# Substitutions in a minibinder against a PemK/MazF family toxin

The starting design was a 77-residue helical minibinder that sat with its second helix against a PemK/MazF family toxin from a type II toxin-antitoxin system of Pseudomonadota. All structures and binding effects here were predicted rather than measured, and may be mistaken.

Target sequence: MKRGEVYRYNYLWGHEAERGEESGRKIRRVCLMMEVNGWLYLFPISSRVPRPAEPGTERIYEIIPETERRRVGLGADKTSHLVLDDYNRVRPDELYDFESTTPVGTFSSRFLEKVARRFLEAMRERRPIAGLSRR

Starting binder: MSEESEARREYLLRELERLREILNANGDEDSPEQPPIAAPLEFYWQLFMSVSSDEDMEELADEFEDYYRNNLKPLFQ

This is the structural model for those sequences.
């Protein structure tokens, strides 16, 4: 598994977990963004970005360009977002929520560079990011 | 890129590896609710690997130095 690979995965949003949900509502595409201390960090792709839980705050995301959507099997005429303020993390030997461990595609280095800068901005600004562990 | 910028890239990539090893050895905070302290190092590694101009290299290095001074340096002393 490598950075920038996209997988079909049962993603659980932070706001869903806060309501007591223990599994995601559907399989969705996620991007593997990093591995740190043996955890894989998975960020969700969504056609709609969920509203922030706190009024006056903004969600953090990158719009996925059409050329990048084609790389990962998304519709060319449909806006998609890589969400950067919500993630699931998994151990490499506990991939139970993956539909398949074969990636559906990989984002380009140029797009991943743009995403990296947006995430670093969010961390420098101490923007809230919701994370949880999965098995 | 100039030879000086290429040498600076190599130096900074080695520094990023050294810092990652230090954070791993000291037990980076293991809370799922926040990104680990080492996460920005993985992103800076990616950016330094892909930078292609002297001006962009200087800008990225300045950004990293500021990040290091404000967020990592206090943890090591």
């Amino acid at each position: 598994m490598k950075r920038g690979e996209v997988y079909r995965y049962n993603y659980l949003w932070g706001h869903e977990a806060e309501r007591g949900e223990e599994s995601g509502r559907k399989i969705r595409r996620v991007c593997l963004m990093m591995e740190v201390n043996g955890w894989l960090y998975l960020f969700p792709i969504s056609s709609r970005v969920p509203r922030p839980a706190e009024p006056g705050t903004e969600r953090i995301y990158e719009i996925i360009p059409e050329t990048e959507r084609r790389r990962v099997g998304l519709g060319a005429d449909k806006t998609s977002h890589l969400v950067l303020d919500d993630y699931n993390r998994v151990r490499p030997d506990e991939l139970y929520d993956f539909e398949s461990t074969t990636p559906v595609g990989t984002f380009s280095s140029r797009f991943l560079e743009k995403v990296a800068r947006r995430f670093l901005e969010a961390m420098r600004e101490r923007r809230p990011i919701a994370g949880l562990s999965r098995r | 890129m100039s030879e000086e910028s290429e040498a600076r890239r190599e130096y900074l990539l080695r520094e990023l590896e050294r810092l990652r090893e230090i954070l791993n050895a000291n037990g980076d905070e293991d809370s799922p609710e926040q990104p680990p302290i080492a996460a920005p190092l993985e992103f800076y590694w990616q950016l330094f690997m892909s930078v292609s101009s002297d001006e962009d290299m200087e800008e990225l290095a300045d950004e990293f130095e500021d990040y290091y001074r404000n967020n990592l340096k206090p943890l090591f002393q």

On binder helix 2, Phe43 lay among target Met33, Met34, Ala116, Phe119 and Leu120, while Leu47 rested against target Glu113, Ala116 and Arg117. Binder Pro35, Pro36, Ala39 and Pro40 extended this largely nonpolar face. Around it, binder Asp30, Glu42 and Glu63 formed salt bridges with target Arg89, Arg3 and Arg117, respectively.

Each variant was compared with its parent sequence, the best design at that point.

## 1. p.Phe43Arg + p.Leu60Ile

This variant ranked far worse, and no reliable pose was obtained. Arg43 introduced a charge where the binder had met a hydrophobic patch, a plausible cause, although the substitution at peripheral position 60 in helix 3 came with it.

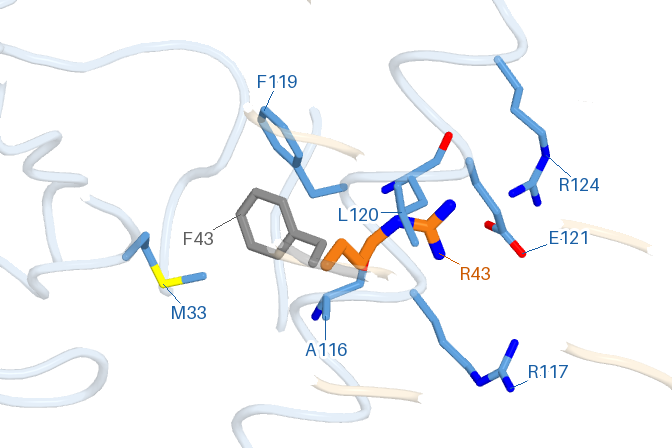
p.Phe43Arg overlaid on the parent pose, with the old side chain gray, the new one orange and target residues, including Met33, Phe119 and Leu120, blue. Here and below, any dashes link polar atoms that lie close in one sampled model; the text follows the consensus of the predictions, so the two can differ.

## 2. p.Pro35Ile + p.Leu47Asn

The pair came out far behind in the prediction and could not be placed with confidence. Binder Pro35 had touched target Tyr87, Phe119, Met123 and Ile129. Isoleucine kept that position nonpolar, whereas asparagine replaced Leu47 with a polar group, making it the likelier problem.

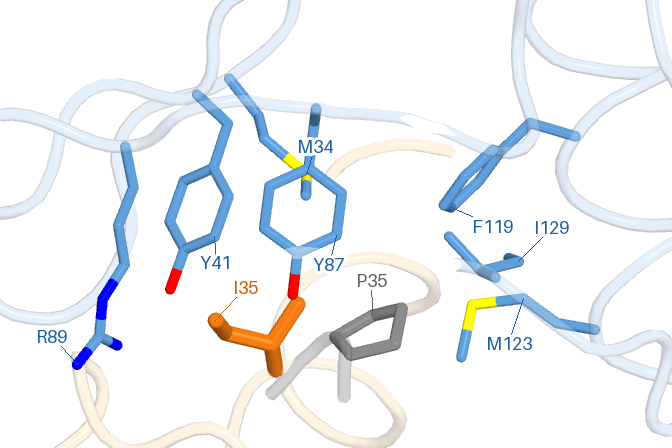
p.Pro35Ile overlaid on the parent pose beside target Tyr87, Phe119, Met123 and Ile129.

## 3. p.Ser31Gln + p.Ala39Ile

These substitutions ranked better and were carried forward. Binder Ala39 had reached only target Met34, but Ile39 also met Tyr41, Tyr87 and Phe119, suggesting that it filled spare hydrophobic space. Gln31, in the binder loop, made no lasting contact, though its contribution was not separated. The pose shifted: binder Pro32 lost contacts, and binder Asn24 gained a hydrogen bond to target Asn37.

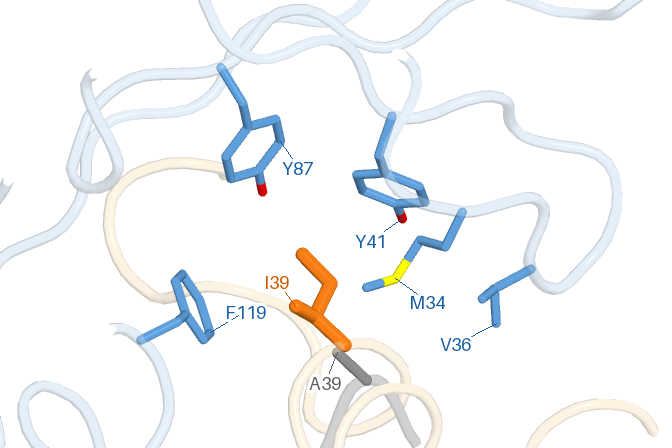
p.Ala39Ile among target Met34, Tyr41, Tyr87 and Phe119.

## 4. p.Glu29Asp

Shortening this helix 1 side chain left the ranking about level, and the parent sequence stayed. Glu29 had only brushed target Trp39 and Arg89, and Asp29 held no steady contact, so there was probably little to lose.

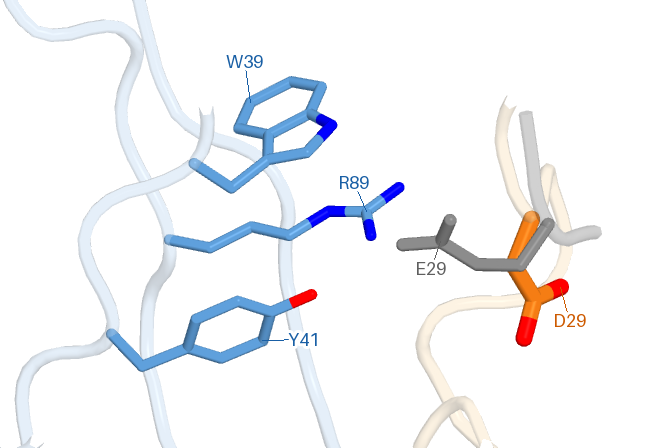
p.Glu29Asp near target Trp39, Tyr41 and Arg89.

## 5. p.Arg20Tyr + p.Tyr67Trp

The prediction put this variant far behind. In binder helix 1, Tyr20 gained contact with target Val36 and a hydrogen bond to the Asn37 backbone. In helix 3, Trp67 kept tyrosine's contact with target Arg124 but lost Met123. The larger ring may have fitted poorly, but the contacts did not explain so large a drop.

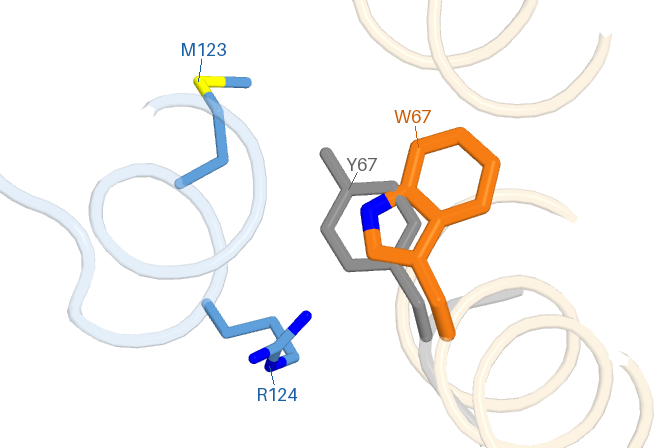
p.Tyr67Trp beside target Met123 and Arg124.

## 6. p.Ala38Val + p.Leu47Ala

Together these ranked far worse. Binder position 38 touched target Val36 either way. Ala47, however, gave up leucine's packing against target Glu113, Ala116 and Arg117 and merely grazed Leu120. Lost coverage of the target helix was the likeliest explanation.

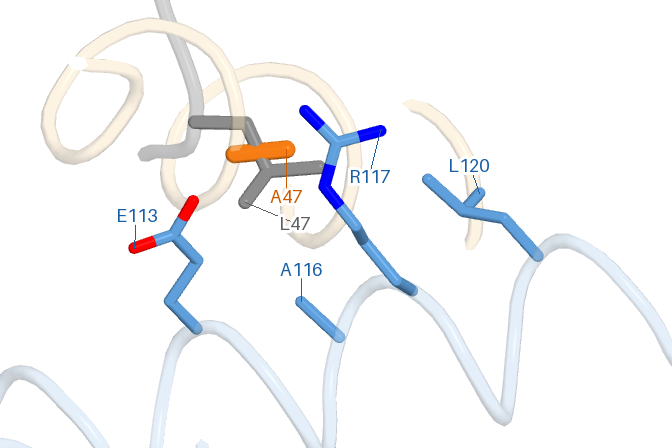
p.Leu47Ala with target Glu113, Ala116, Arg117 and Leu120.

## 7. p.Ala38Asp + p.Phe43Tyr

This combination fell far behind the parent sequence. Binder Asp38 gained a hydrogen bond to target Asn37, but Tyr43 lost target Met33, and binder Ile39 and Leu47 also lost some packing. A hydroxyl in the hydrophobic patch, or a carboxylate against target Val36, may have been costly to shield from water.

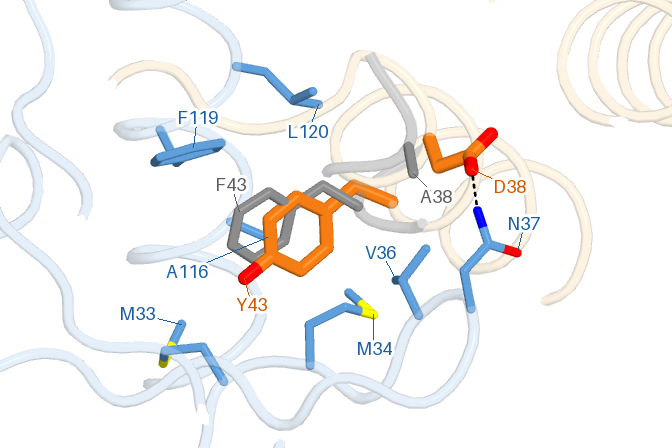
p.Ala38Asp + p.Phe43Tyr with target Met33, Val36, Asn37 and Phe119.

## 8. p.Pro36Arg

Arginine came out ahead in the prediction and entered the parent sequence. Binder Pro36 had leaned on target Tyr41, whereas Arg36 only skimmed target Arg127, Pro128 and Ile129, which hardly explained the gain. The benefit may have been indirect: binder Pro40 now reached target Phe119, and binder Ser50 hydrogen-bonded to target Glu113.

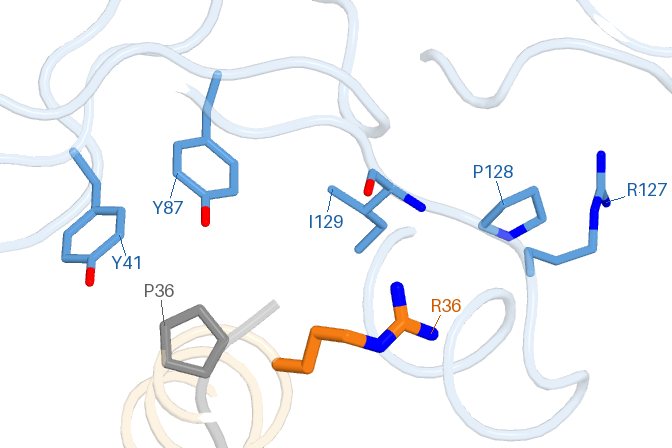
p.Pro36Arg with target Tyr41, Arg127, Pro128 and Ile129.

## 9. p.Leu60Ile

This substitution ranked about the same and was not kept. Ile60 sat more closely against target Arg117 than leucine had, but binder Asp56 approached the like-charged target Glu113, which lost its hydrogen bond to binder Ser50. Although obtained on a later parent, this result pointed toward Arg43 as the problem in variant 1.

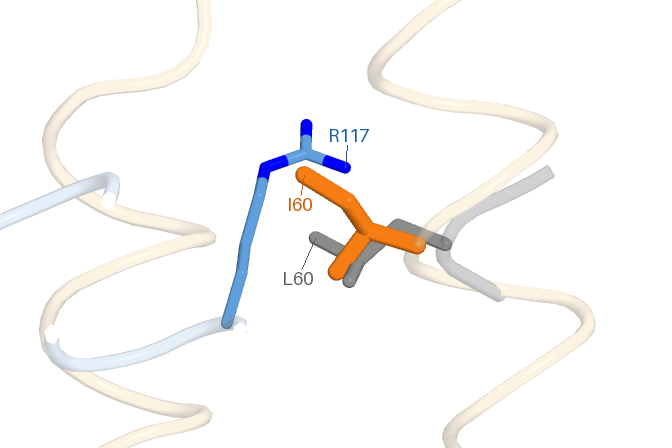
p.Leu60Ile beside target Arg117.

## 10. p.Arg36Glu + p.Pro40Ile

The double substitution ranked better and became the parent sequence. Glu36 hydrogen-bonded to target Tyr87 and lay against it and Ile129. Ile40 covered target Leu120 and Met123, where proline had met Phe119 and Met123. Binder Glu33 also gained a salt bridge to target Arg89. Both the new polar contacts and the removal of a proline from within helix 2 could have helped.

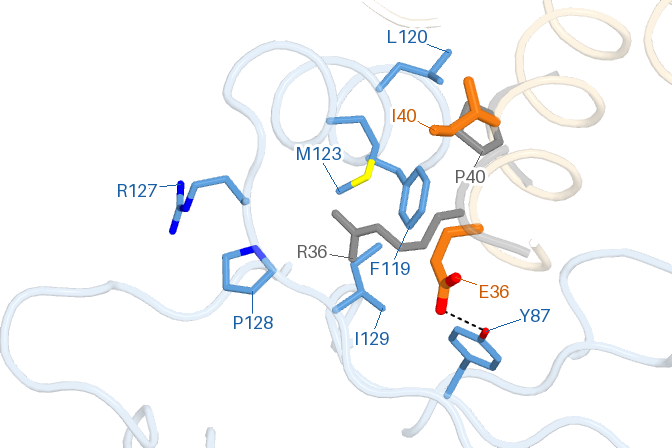
p.Arg36Glu + p.Pro40Ile with target Tyr87, Leu120, Met123 and Ile129.

## 11. p.Pro35Gly + p.Leu60Val

This variant came out behind. Gly35 lost proline's packing against target Tyr41, and binder Glu36 and Glu33 lost their links to target Tyr87 and Arg89. Val60, like leucine, scarcely reached target Arg117. Glycine, flexible and without a side chain, may have loosened the start of helix 2.

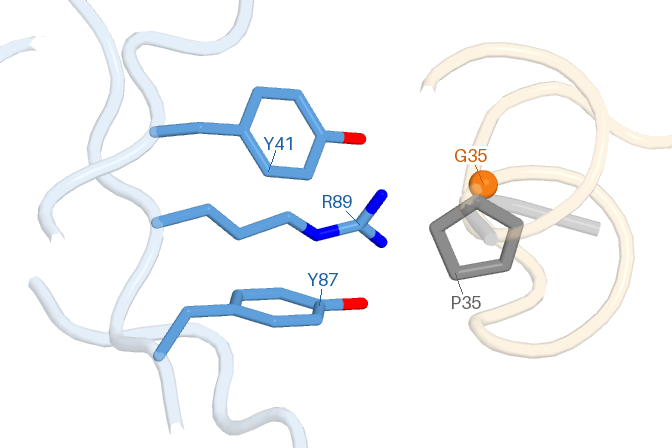
p.Pro35Gly near target Tyr41, Tyr87 and Arg89.

## 12. p.Asn24Leu + p.Glu63Asp

A worse ranking followed these substitutions. Leu24 touched target Asn37 but could not keep asparagine's hydrogen bond. Asp63 preserved the salt bridge that Glu63 by then made with target Arg124, yet binder Tyr67 lost target Met123 and Arg124. Either the missing hydrogen bond or a rearrangement around the shorter acid could have been responsible.

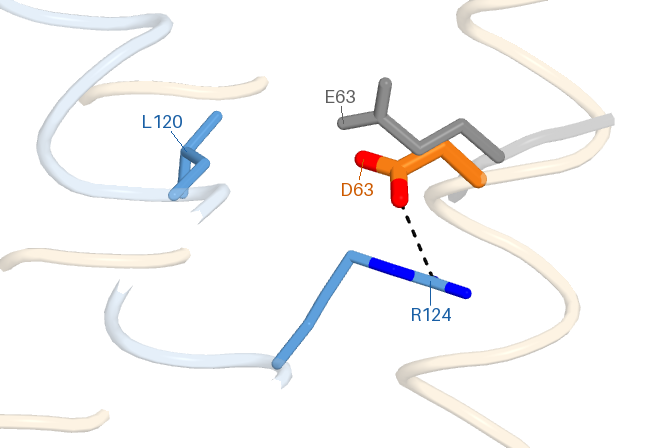
p.Glu63Asp beside target Leu120 and Arg124.

## 13. p.Glu36Ala + p.Tyr67Glu

The pair ranked worse than the parent sequence. Ala36 lost the hydrogen bond and packing with target Tyr87, while Glu67 gave up the aromatic ring's coverage of target Met123 and Arg124. Both thinned the interface, so either may have contributed.

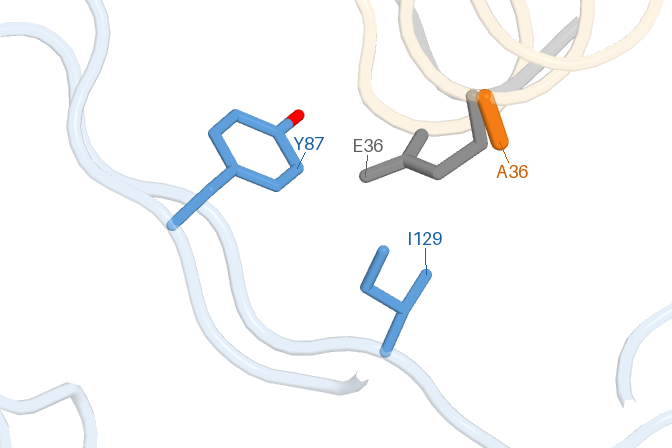
p.Glu36Ala with target Tyr87 and Ile129.

## 14. p.Arg20His + p.Pro35Val

The prediction was essentially a tie, and neither substitution was retained. Position 20 remained marginal, and Val35 kept proline's contact with target Tyr41. Binder Glu36 lost target Tyr87, but binder Asp30 replaced Glu33 as the partner of target Arg89, and binder Glu29 paired with target Arg91, perhaps compensating.

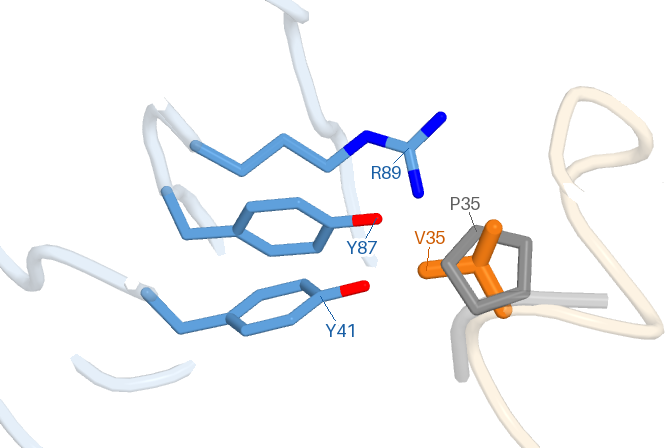
p.Pro35Val near target Tyr41, Tyr87 and Arg89.

## 15. p.Glu42Asp + p.Gln46Lys

These helix 2 substitutions came out far behind. Gln46 had hydrogen-bonded to target Arg3, whereas Lys46 set a positive charge beside it. Asp42 gained a salt bridge to that arginine but lost target Val36. Repulsion and reduced packing plausibly outweighed the new pairing.

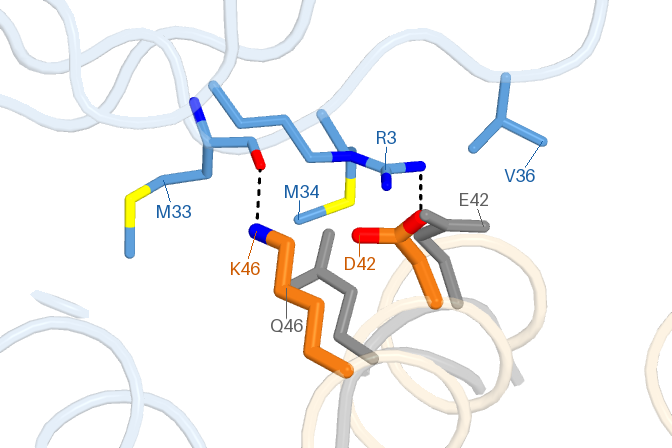
p.Glu42Asp + p.Gln46Lys with target Arg3, Met34 and Val36.

## 16. p.Pro35Glu + p.Phe43Leu

This variant ranked roughly level, leaving the parent sequence in place. Leu43 kept phenylalanine's partners except target Met33. Glu35 hydrogen-bonded to target Tyr41 and Tyr87 and paired with Arg89, while binder Glu36 and Glu33 lost their links there. Leucine seemed tolerable, although Glu35 may have masked a cost.

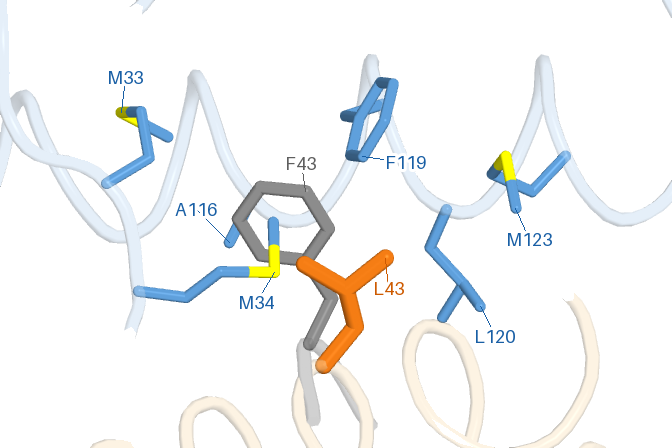
p.Phe43Leu among target Met33, Met34, Ala116, Phe119 and Leu120.

## 17. p.Ser50Leu

On its own, this substitution ranked far worse. Serine had barely reached target Glu113, whereas leucine pressed against it. At the other end of helix 2, binder Pro35 lost target Tyr41 and binder Glu36 lost its hydrogen bond to target Tyr87. Nonpolar bulk against a charged residue may have nudged the helix out of position.

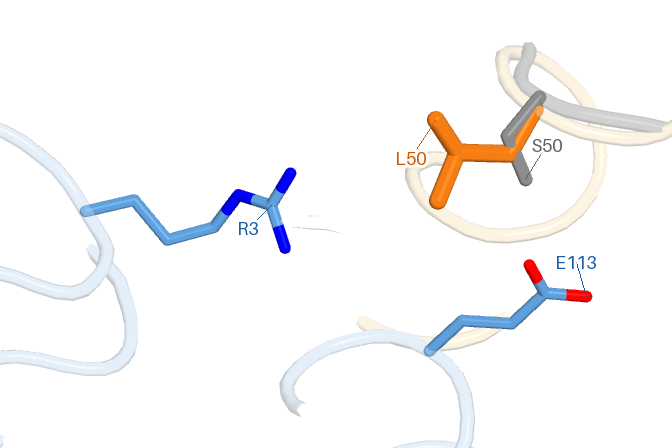
p.Ser50Leu with target Arg3 and Glu113.

## 18. p.Gln46Glu + p.Leu47Asn

The variant came out far behind in the prediction and adopted a different pose. Glu46 paired with target Arg126 instead of contacting Arg3, and Asn47 had no stable partner. As in variants 2 and 6, removing Leu47 accompanied a large drop, suggesting an anchoring role, though it was never changed alone.

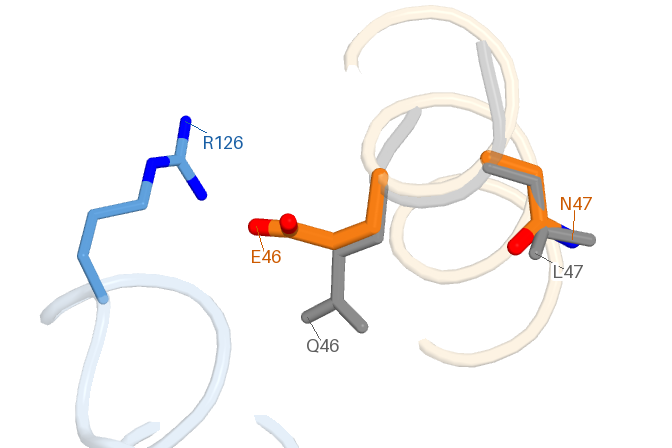
p.Gln46Glu + p.Leu47Asn with target Arg126, the parent binder overlaid on the new pose.

## The best design and what the target favored

Variant 10 was the best overall, ranking far better than the start with a confidently predicted interface. It carried p.Ser31Gln + p.Pro36Glu + p.Ala39Ile + p.Pro40Ile.

Final binder: MSEESEARREYLLRELERLREILNANGDEDQPEQPEIAIILEFYWQLFMSVSSDEDMEELADEFEDYYRNNLKPLFQ

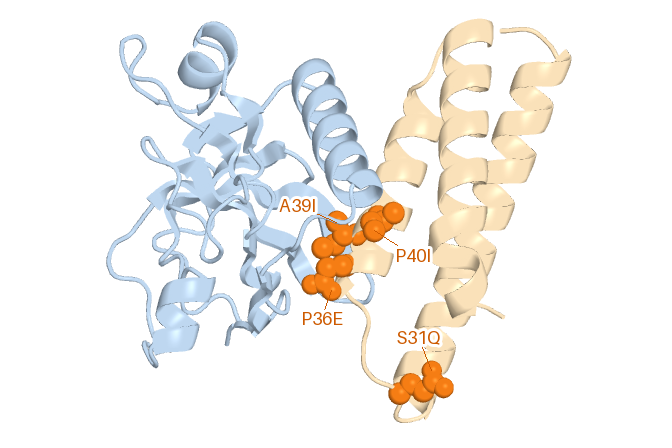
The final complex, with the target pale blue, the binder pale orange and side chains that differ from the start as orange spheres.

The predictions favored a continuous hydrophobic face on binder helix 2: Ile39, Ile40, Phe43 and Leu47, covering target Met34, Tyr41, Tyr87 and the helix from Glu113 to Met123. Leucine at binder position 43, and valine or glutamate at 35, were tolerated in the combinations tried.

Around that face, they favored hydrogen-bonding side chains, with binder Asn24, Glu36 and Gln46 meeting target Asn37, Tyr87 and Arg3, respectively. Acidic binder Glu33 and Glu63 paired with target Arg89 and Arg124, and binder Tyr67 covered target Met123 and Arg124.

The predictions argued against leucine at binder position 50. On the less certain evidence of paired substitutions, they also disfavored charge or a hydroxyl at 43, a small or polar residue at 47, positive charge at 46, glycine at 35, and tryptophan or glutamate at 67.